# Mutating a nanobody against a CopC domain-containing protein

The target was a CopC domain-containing protein from Stenotrophomonas, and the binder was a 114-residue nanobody. All structures and outcomes here were computed, and none was confirmed by experiment.

Target sequence: MSHSLFRPASLAVLMFGLAAAPWALAHPSLVRSSPAAGATVAPANQIELQFSERVLPRATRIELRMAHGRLQMAIPTASQQVSADGHTLRAGFEAPLSAGEYHLQWRAVGQDSHPITGDYRFTVK

Starting design: DVQLQESGGGLVQAGGSLRLSCAASGSIDSFIIVGWWRQAPGKEREFVARIIPGSEIGLADSVKGRFTISIDSAENTLALQMNRLKPEDTAVYYCFAVLDRRYWGQGTQVTVSS

Here is the predicted structure of the unmutated complex.
């Protein structure tokens, strides 16, 4: 009972076990997107990605492709900008996205310069 | 595989200058980020300077106005010009590059005596 109040492993784990704790919190991750992964949405001319931590603006980007028959067509963006707080990437397009199946690939780079990538799909109808 | 090799470290008096160079096995302009980090004795590695090629340069506040980072595309080298050095700048300086992950050089010692 008295040795149950000695929590040296828990205290030691907190002080030094931080090196062994899940380190994914130190890297940017995709928290949400618009369109959301797997969503079916109306045509829009903007895509937003929100990250769990600040990202480097000029090192963080997306690429968008659309299925057209057997082809994968790259869809150029008119702009890609990271918000002032560093958490949101906004990609703009010249015109609303056409109906179709889309595959978005993203790369985010955190303040420690660690690159993380991911992808998701959505549908426009 | 990316290989990075630093050179130009050494001992210098406070107020002096050093120029570090980093040679890369691939084209420096093809990396997402290139730059320098440093690690002082007993401390964690800390950011010094970076270039996002074709885009922007970032410097740590502690070195702004004293350090200049540049790429020599013809020589395929990254350089760090360090002026008005302080004893607090004493550290191992690491060249780093970012592509699919972070790549590090072996480091070069910079020692600034008071």
């Amino acid at each position: 009972m008295s040795h149950s109040l000695f929590r040296p492993a828990s205290l030691a784990v907190l002080m030094f076990g931080l090196a062994a704790a899940p380190w994914a919190l130190a890297h940017p991750s995709l928290v949400r997107s618009s369109p959301a992964a797997g969503a079916t949405v109306a045509p829009a001319n903007q895509i937003e990605l929100q990250f769990s931590e600040r990202v480097l603006p000029r090192a963080t980007r997306i690429e968008l492709r659309m299925a057209h028959g057997r082809l994968q067509m790259a869809i150029p963006t008119a702009s890609q900008q990271v918000s002032a707080d560093g958490h949101t990437l906004r990609a703009g397009f010249e015109a609303p996205l056409s109906a179709g199946e889309y595959h978005l690939q993203w790369r985010a780079v955190g303040q420690d310069s660690h690159p993380i990538t991911g992808d998701y799909r959505f549908t426009v109808k | 595989d990316v290989q990075l090799q630093e050179s130009g470290g050494g001992l210098v008096q406070a107020g002096g200058s050093l120029r570090l160079s980093c040679a890369a096995s691939g084209s420096i302009d093809s990396f997402i980020i290139v730059g320098w980090w440093r690690q002082a004795p007993g401390k964690e590695r800390e950011f010094v300077a970076r270039i996002i090629p074709g885009s922007e340069i970032g410097l740590a506040d502690s070195v702004k106005g004293r350090f200049t980072i540049s790429i020599d595309s013809a020589e395929n080298t990254l350089a760090l010009q360090m002026n008005r050095l302080k004893p607090e700048d004493t550290a191992v300086y690491y060249c780093f590059a970012v592509l699919d992950r972070r790549y590090w050089g072996q480091g070069t010692q910079v020692t600034v005596s008071s």

Numbering runs sequentially along each chain, without an antibody scheme. The starting design sat against two patches. At the first, CDR1 residues I32 and I33 lay on target A59, with I32 also reaching target R107. CDR2 set R50 against target L56, and I52, S55 and E56 against target R58. At the second, framework W37 and CDR3 residues F96, V98 and R102 covered target D112 through P115.

## Candidate 1: S55N

In comparison to the starting design, the binder carrying S55N showed essentially no change in predicted affinity. The CDR2 serine had hydrogen-bonded to target R58, whereas asparagine made no steady contact, suggesting that this bond contributed little. The starting sequence remained the working design.

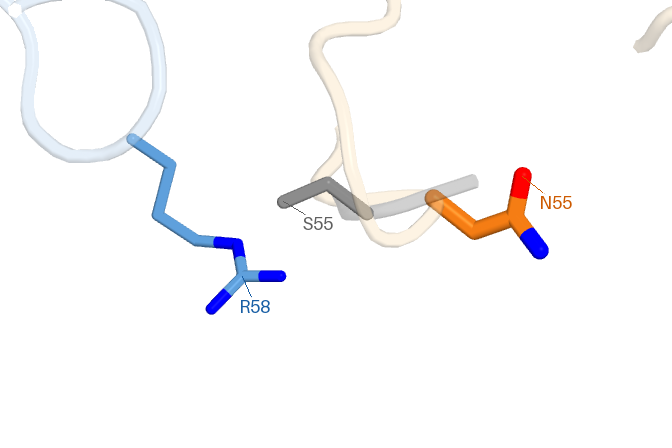
S55N near target R58, with the old side chain gray, the new one orange and target residues blue. These views use one predicted model apiece and draw its polar contacts as dashes; a bond that most other predictions lack is treated as absent in the text.

## Candidate 2: S55N+R102N

As a result of S55N+R102N, predicted affinity decreased, and the pair was dropped. No reliable pose emerged. Since S55N alone had been neutral, R102N was the likely cause. The long arginine had hydrogen-bonded to the target D112 backbone and lain along target S113 and H114, a reach asparagine probably lacks.

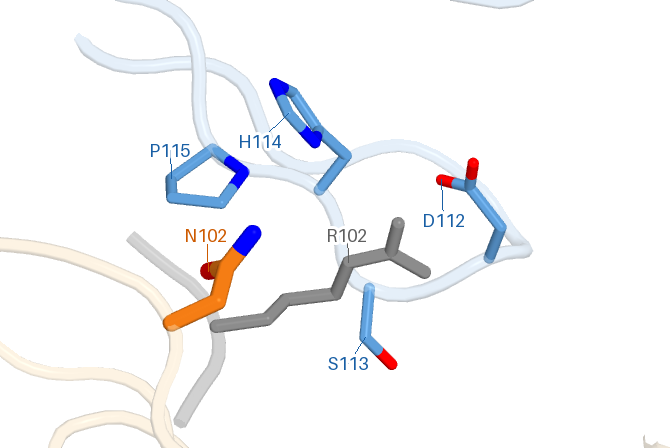
R102N, overlaid on the earlier design's pose, with target D112, S113, H114 and P115.

## Candidate 3: I52P+R102A

With I52P+R102A, modelled binding came out weaker than for the working design, which was retained. The binder could not be placed with confidence. Proline constrained CDR2 where I52 had touched target R58, and alanine removed the R102 group that bonded to target D112. Either could have been responsible.

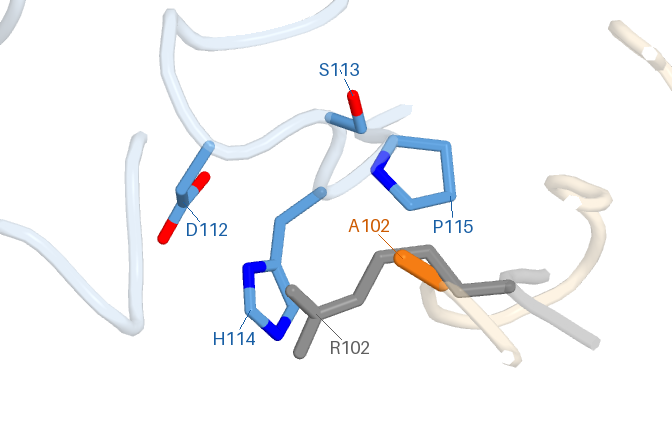
R102A with target D112, S113, H114 and P115.

## Candidate 4: P53G+L99G+R101L

P53G+L99G+R101L yielded a binder predicted to grip the target more firmly, and it became the working design. In CDR2, P53 had made no steady contact, but G53 formed a backbone hydrogen bond to target R58. CDR3 positions 99 and 101 only grazed the target before and after. Elsewhere, I32 gained contact with target R58, while I33 and R50 both reached target S113. The glycines may have let the loops settle closer, though no single mutation could be credited.

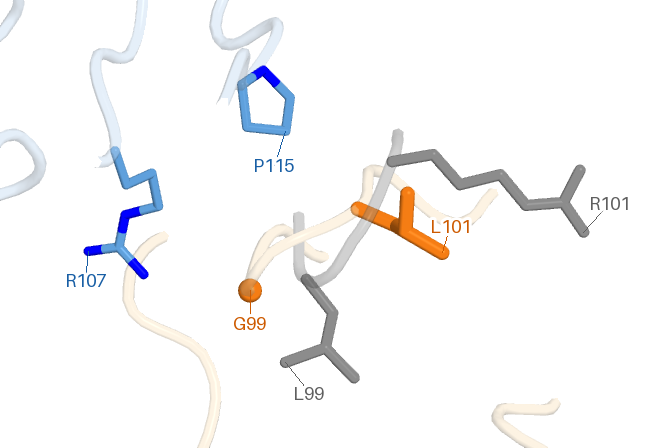
L99G and R101L with target R107 and P115.

## Candidate 5: D100E

In comparison to the working design, the binder carrying D100E showed a predicted loss of affinity and was discarded. D100 in CDR3 had formed a salt bridge with target R107. Glutamate merely brushed target P115, and I32 lost contact with target R58. The charge was unchanged, so the extra methylene probably misplaced the carboxylate.

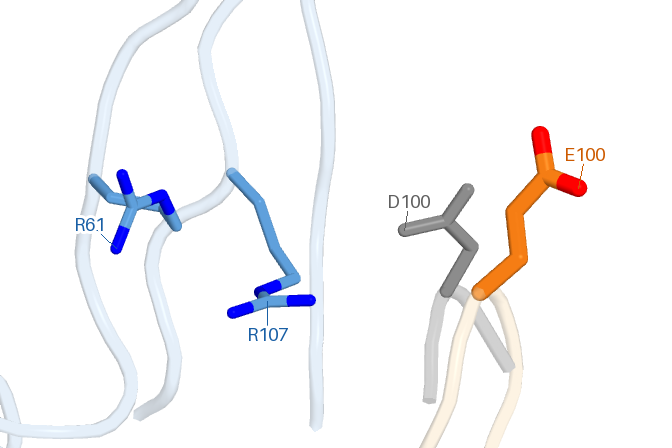
D100E with target R61 and R107.

## Candidate 6: I32L

As a result of I32L, predicted affinity fell sharply, and the mutation was rejected. I32 had nestled against target R58, A59 and R107, while the leucine variant had no dependable pose. The two side chains are similarly hydrophobic, so isoleucine's branch near the backbone likely mattered for fit.

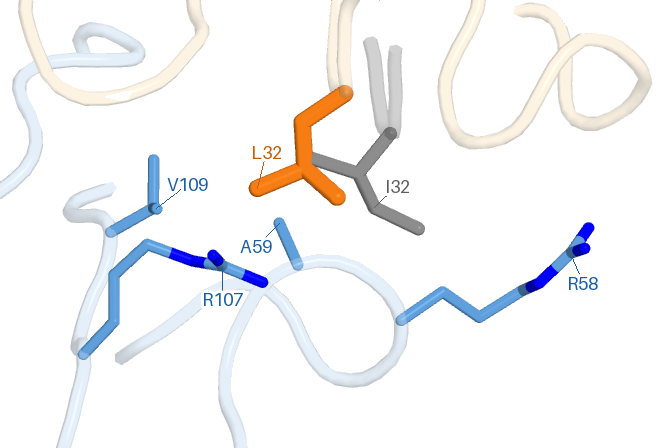
I32L with target R58, A59, R107 and V109.

## Candidate 7: R102K

With R102K, computed binding came out weaker, so arginine stayed. Lysine preserved the hydrogen bond to the target D112 backbone and the packing on target S113 and P115, but lost both packing and hydrogen bonding with target H114. Positive charge alone seemed insufficient without arginine's flat guanidinium group and its multiple donors.

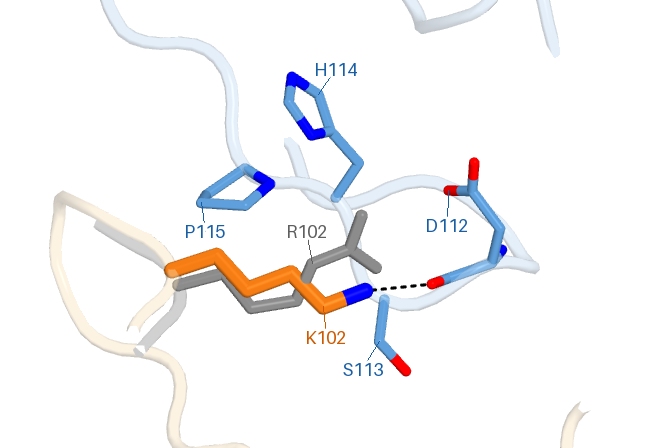
R102K with target D112, S113, H114 and P115.

## Candidate 8: I33E+R102A

I33E+R102A yielded a binder expected to grip far less firmly, and neither mutation was kept. Its placement was uncertain. Glutamate put a charge where I33 had rested on target A59 and S113, while alanine stripped away the side chain that had spanned target D112 through P115. Their effects could not be separated.

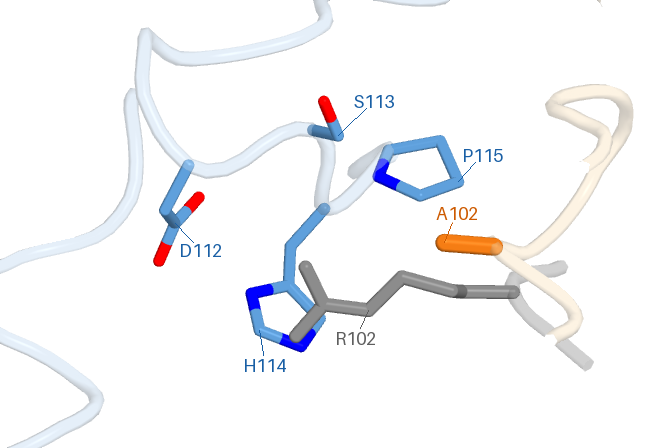
R102A, from the I33E+R102A pair, with target D112, S113, H114 and P115.

## Candidate 9: G53K

In comparison to the working design, the binder carrying G53K lost predicted affinity, so glycine stayed. Lysine lay against target R58, but the backbone hydrogen bond disappeared, as did the I32 contact with that arginine. It also brought a positive charge near target R61, probably adding repulsion.

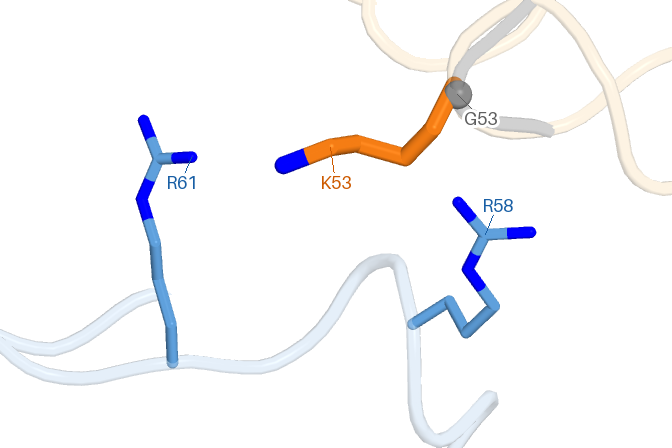
G53K with target R58 and R61, the old binder overlaid on the new pose.

## Candidate 10: I33K

As a result of I33K, modelled affinity decreased steeply, and the mutation was set aside. No trustworthy pose remained. The site that I33 had filled against target A59 and S113 plausibly could not accommodate a long, charged side chain that needs water around its tip.

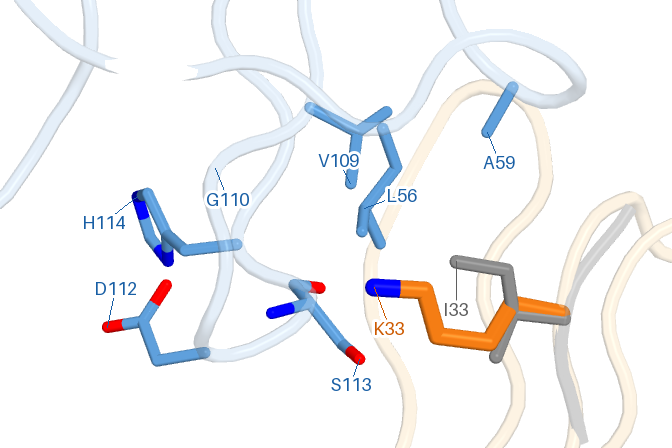
I33K, overlaid on the earlier design's pose, with nearby target residues including A59, V109 and S113.

## Candidate 11: S55D

With S55D, predicted binding came out stronger, and this candidate became the working design. The serine's hydrogen bond to target R58 gave way to a salt bridge. Similarly sized but neutral asparagine had brought no gain in the starting design, which pointed to negative charge as the useful feature.

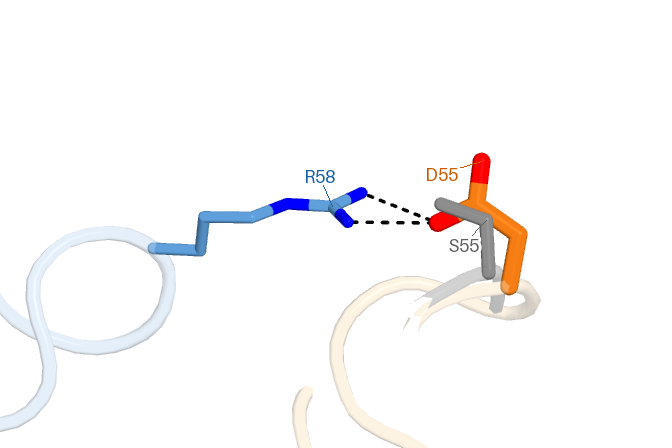
S55D with target R58.

## Candidate 12: L101T

L101T yielded a binder predicted to grip about as firmly as the working design, and it was not adopted. Leucine and threonine both only skimmed target P115, consistent with a peripheral position where side-chain chemistry mattered little.

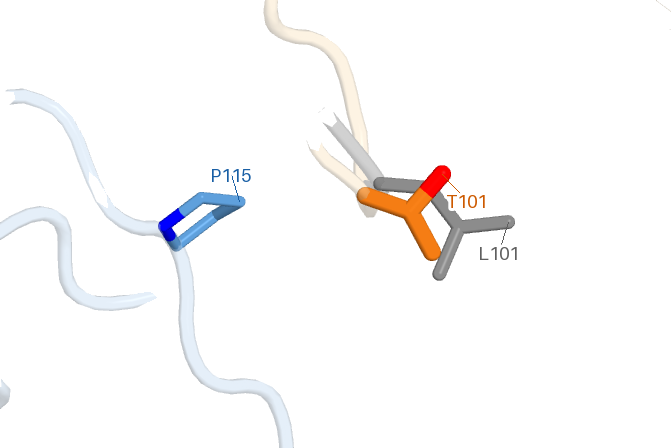
L101T with target P115.

## Candidate 13: D55V+E56H+R102K

In comparison to the working design, the binder carrying D55V+E56H+R102K showed a large predicted loss of affinity and was dropped. It had no credible pose. D55 and E56 had each formed a salt bridge with target R58, and both charges were now gone. That probably compounded the cost already seen for R102K alone.

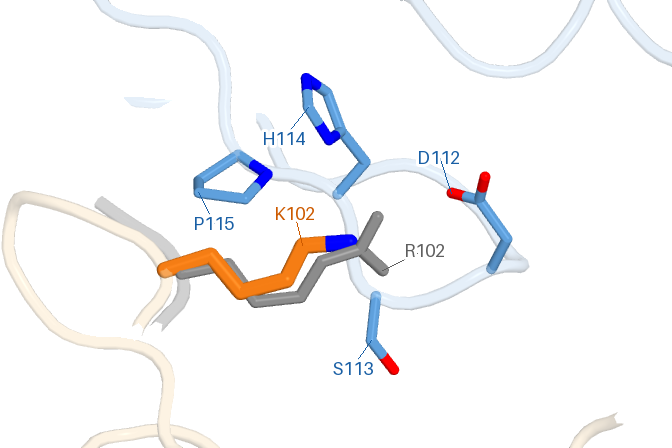
R102K, overlaid on the earlier design's pose, with target D112, S113, H114 and P115.

## Candidate 14: I33F+G99L+D100N

As a result of I33F+G99L+D100N, computed affinity dropped greatly, and the working design stood. The pose was unresolved. Phenylalanine may have crowded target A59 and S113, leucine restored bulk at position 99, and asparagine removed the charge through which D100 now paired with target R61 and R107. None was isolated as the cause.

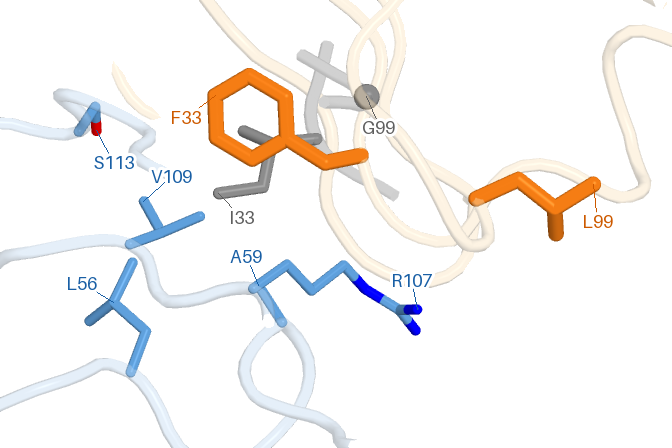
I33F and G99L with target L56, A59, R107, V109 and S113.

## Candidate 15: R50L+D100H

With R50L+D100H, predicted binding came out much weaker, and both were rejected. No convincing pose was found. R50 had touched target L56 and hydrogen-bonded to target S113 and the Q111 backbone, bonds a leucine side chain cannot make. Histidine also removed the D100 carboxylate, so the loss could have arisen at either site.

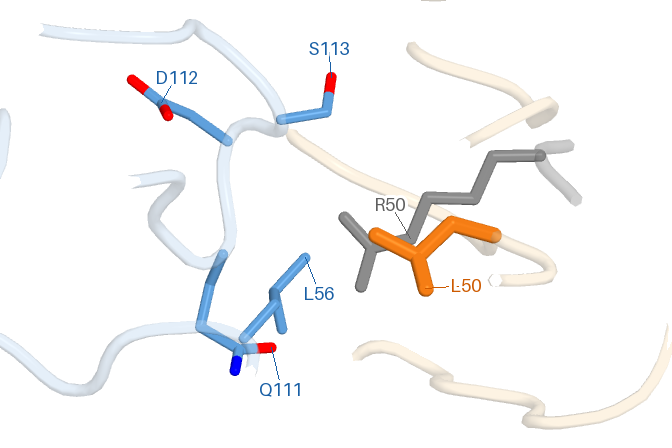
R50L with target L56, Q111, D112 and S113.

## Candidate 16: I32M+G99R

I32M+G99R yielded a binder modelled as gripping far less firmly, and it was discarded. Methionine kept the contacts with target A59 and R107, and R99 only grazed the latter, but the pose shifted. R102 gained a salt bridge with target D112 while leaving target S113, and D100 lost target R107 and T117. An added arginine near target R107 may have unsettled CDR3, although I32M could also have contributed.

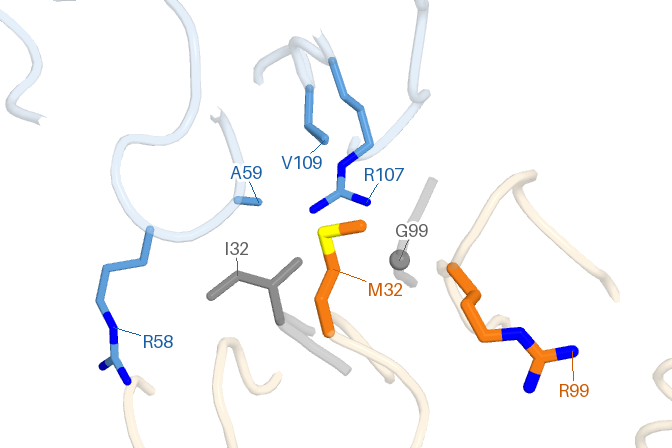
I32M and G99R with target R58, A59, R107 and V109.

## Candidate 17: I32L+I33F

In comparison to the working design, the binder carrying I32L+I33F showed much lower predicted affinity and was not kept. With both isoleucines on target A59 replaced, it could not be reliably positioned. I32L alone had already been very costly, so this revealed little about phenylalanine.

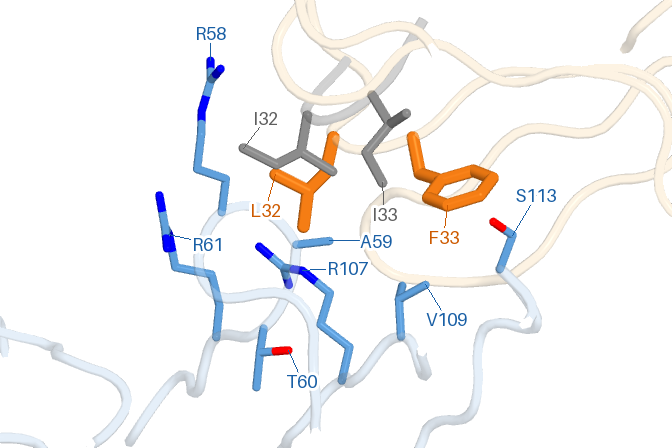
I32L and I33F with surrounding target residues including R58, A59, R107 and S113.

## Candidate 18: I52L

As a result of I52L, predicted affinity decreased sharply, so isoleucine stayed. In the working design I52 lay on target L56, whereas leucine met target R58. Contacts were also lost between I33 and target A59, E56 and target R58, and D100 and target T117. The altered branching seemed to disturb the seating of all three loops.

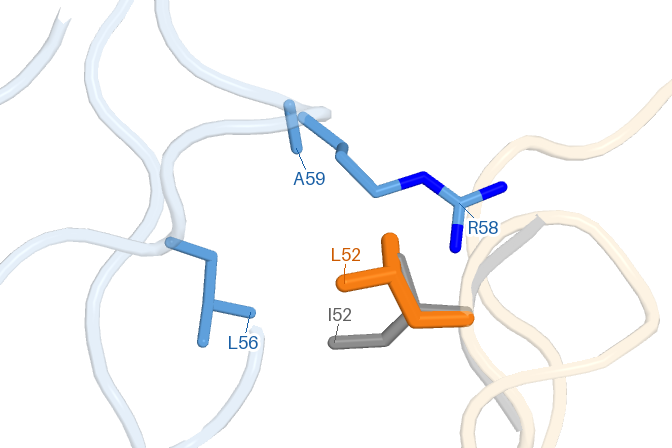
I52L with target L56, R58 and A59, the old binder overlaid on the new pose.

## Candidate 19: G58D+V98T

With G58D+V98T, predicted binding came out stronger, and both were carried forward. V98 had packed against target S113 and P115. Threonine, similar in shape but bearing a hydroxyl, touched target V109 and P115 and hydrogen-bonded to the target S113 backbone, while I32 lost target R107. Binder position 58 made no steady contact before or after. The new bond was a plausible explanation, but neither mutation was tried alone.

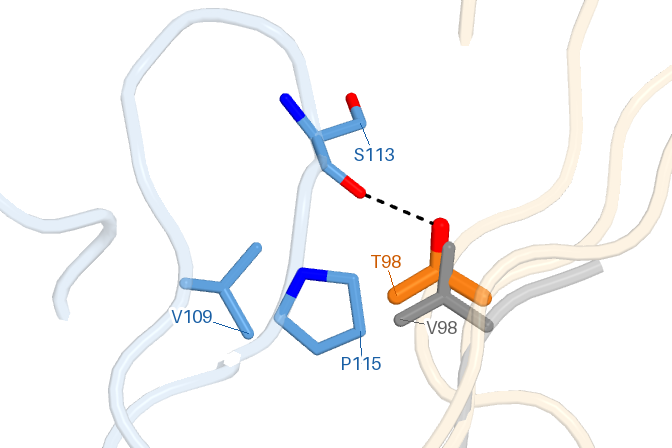
V98T with target V109, S113 and P115.

## The final design

Candidate 19 was the best overall, carrying P53G+S55D+G58D+V98T+L99G+R101L. Its predicted binding was far stronger than that of the starting design, with moderate confidence in the modelled interface.

Final sequence: DVQLQESGGGLVQAGGSLRLSCAASGSIDSFIIVGWWRQAPGKEREFVARIIGGDEIDLADSVKGRFTISIDSAENTLALQMNRLKPEDTAVYYCFATGDLRYWGQGTQVTVSS

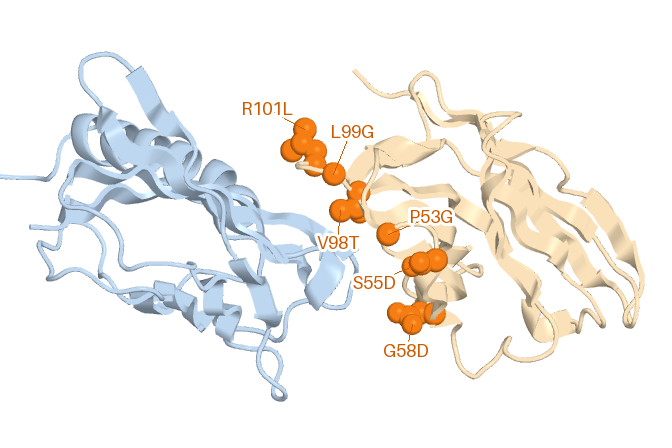
The final complex, with the target pale blue, the binder pale orange and side chains differing from the start shown as orange spheres.

## What the target wants from a binder

The predictions favored short acidic side chains facing the target's arginines: D55, alongside E56, at target R58, and D100 at target R107. They favored isoleucine at binder positions 32 and 33, over target A59, and at 52 in CDR2. Glycine at 53 suited a backbone hydrogen bond to target R58.

Along target Q111 through P115, the favored binder offered hydrogen-bond donors in R50, R102 and, less certainly, T98. W37 and F96 also packed there but were never varied. Position 101 accepted either leucine or threonine.

The predictions argued against lysine at 33 or 53, and against trading away the acids that face the target's arginines. They also disfavored seemingly conservative swaps at key positions: leucine for isoleucine at 32 or 52, glutamate for aspartate at 100, and lysine for arginine at 102. At these sites, shape and reach appeared to matter as much as chemical class.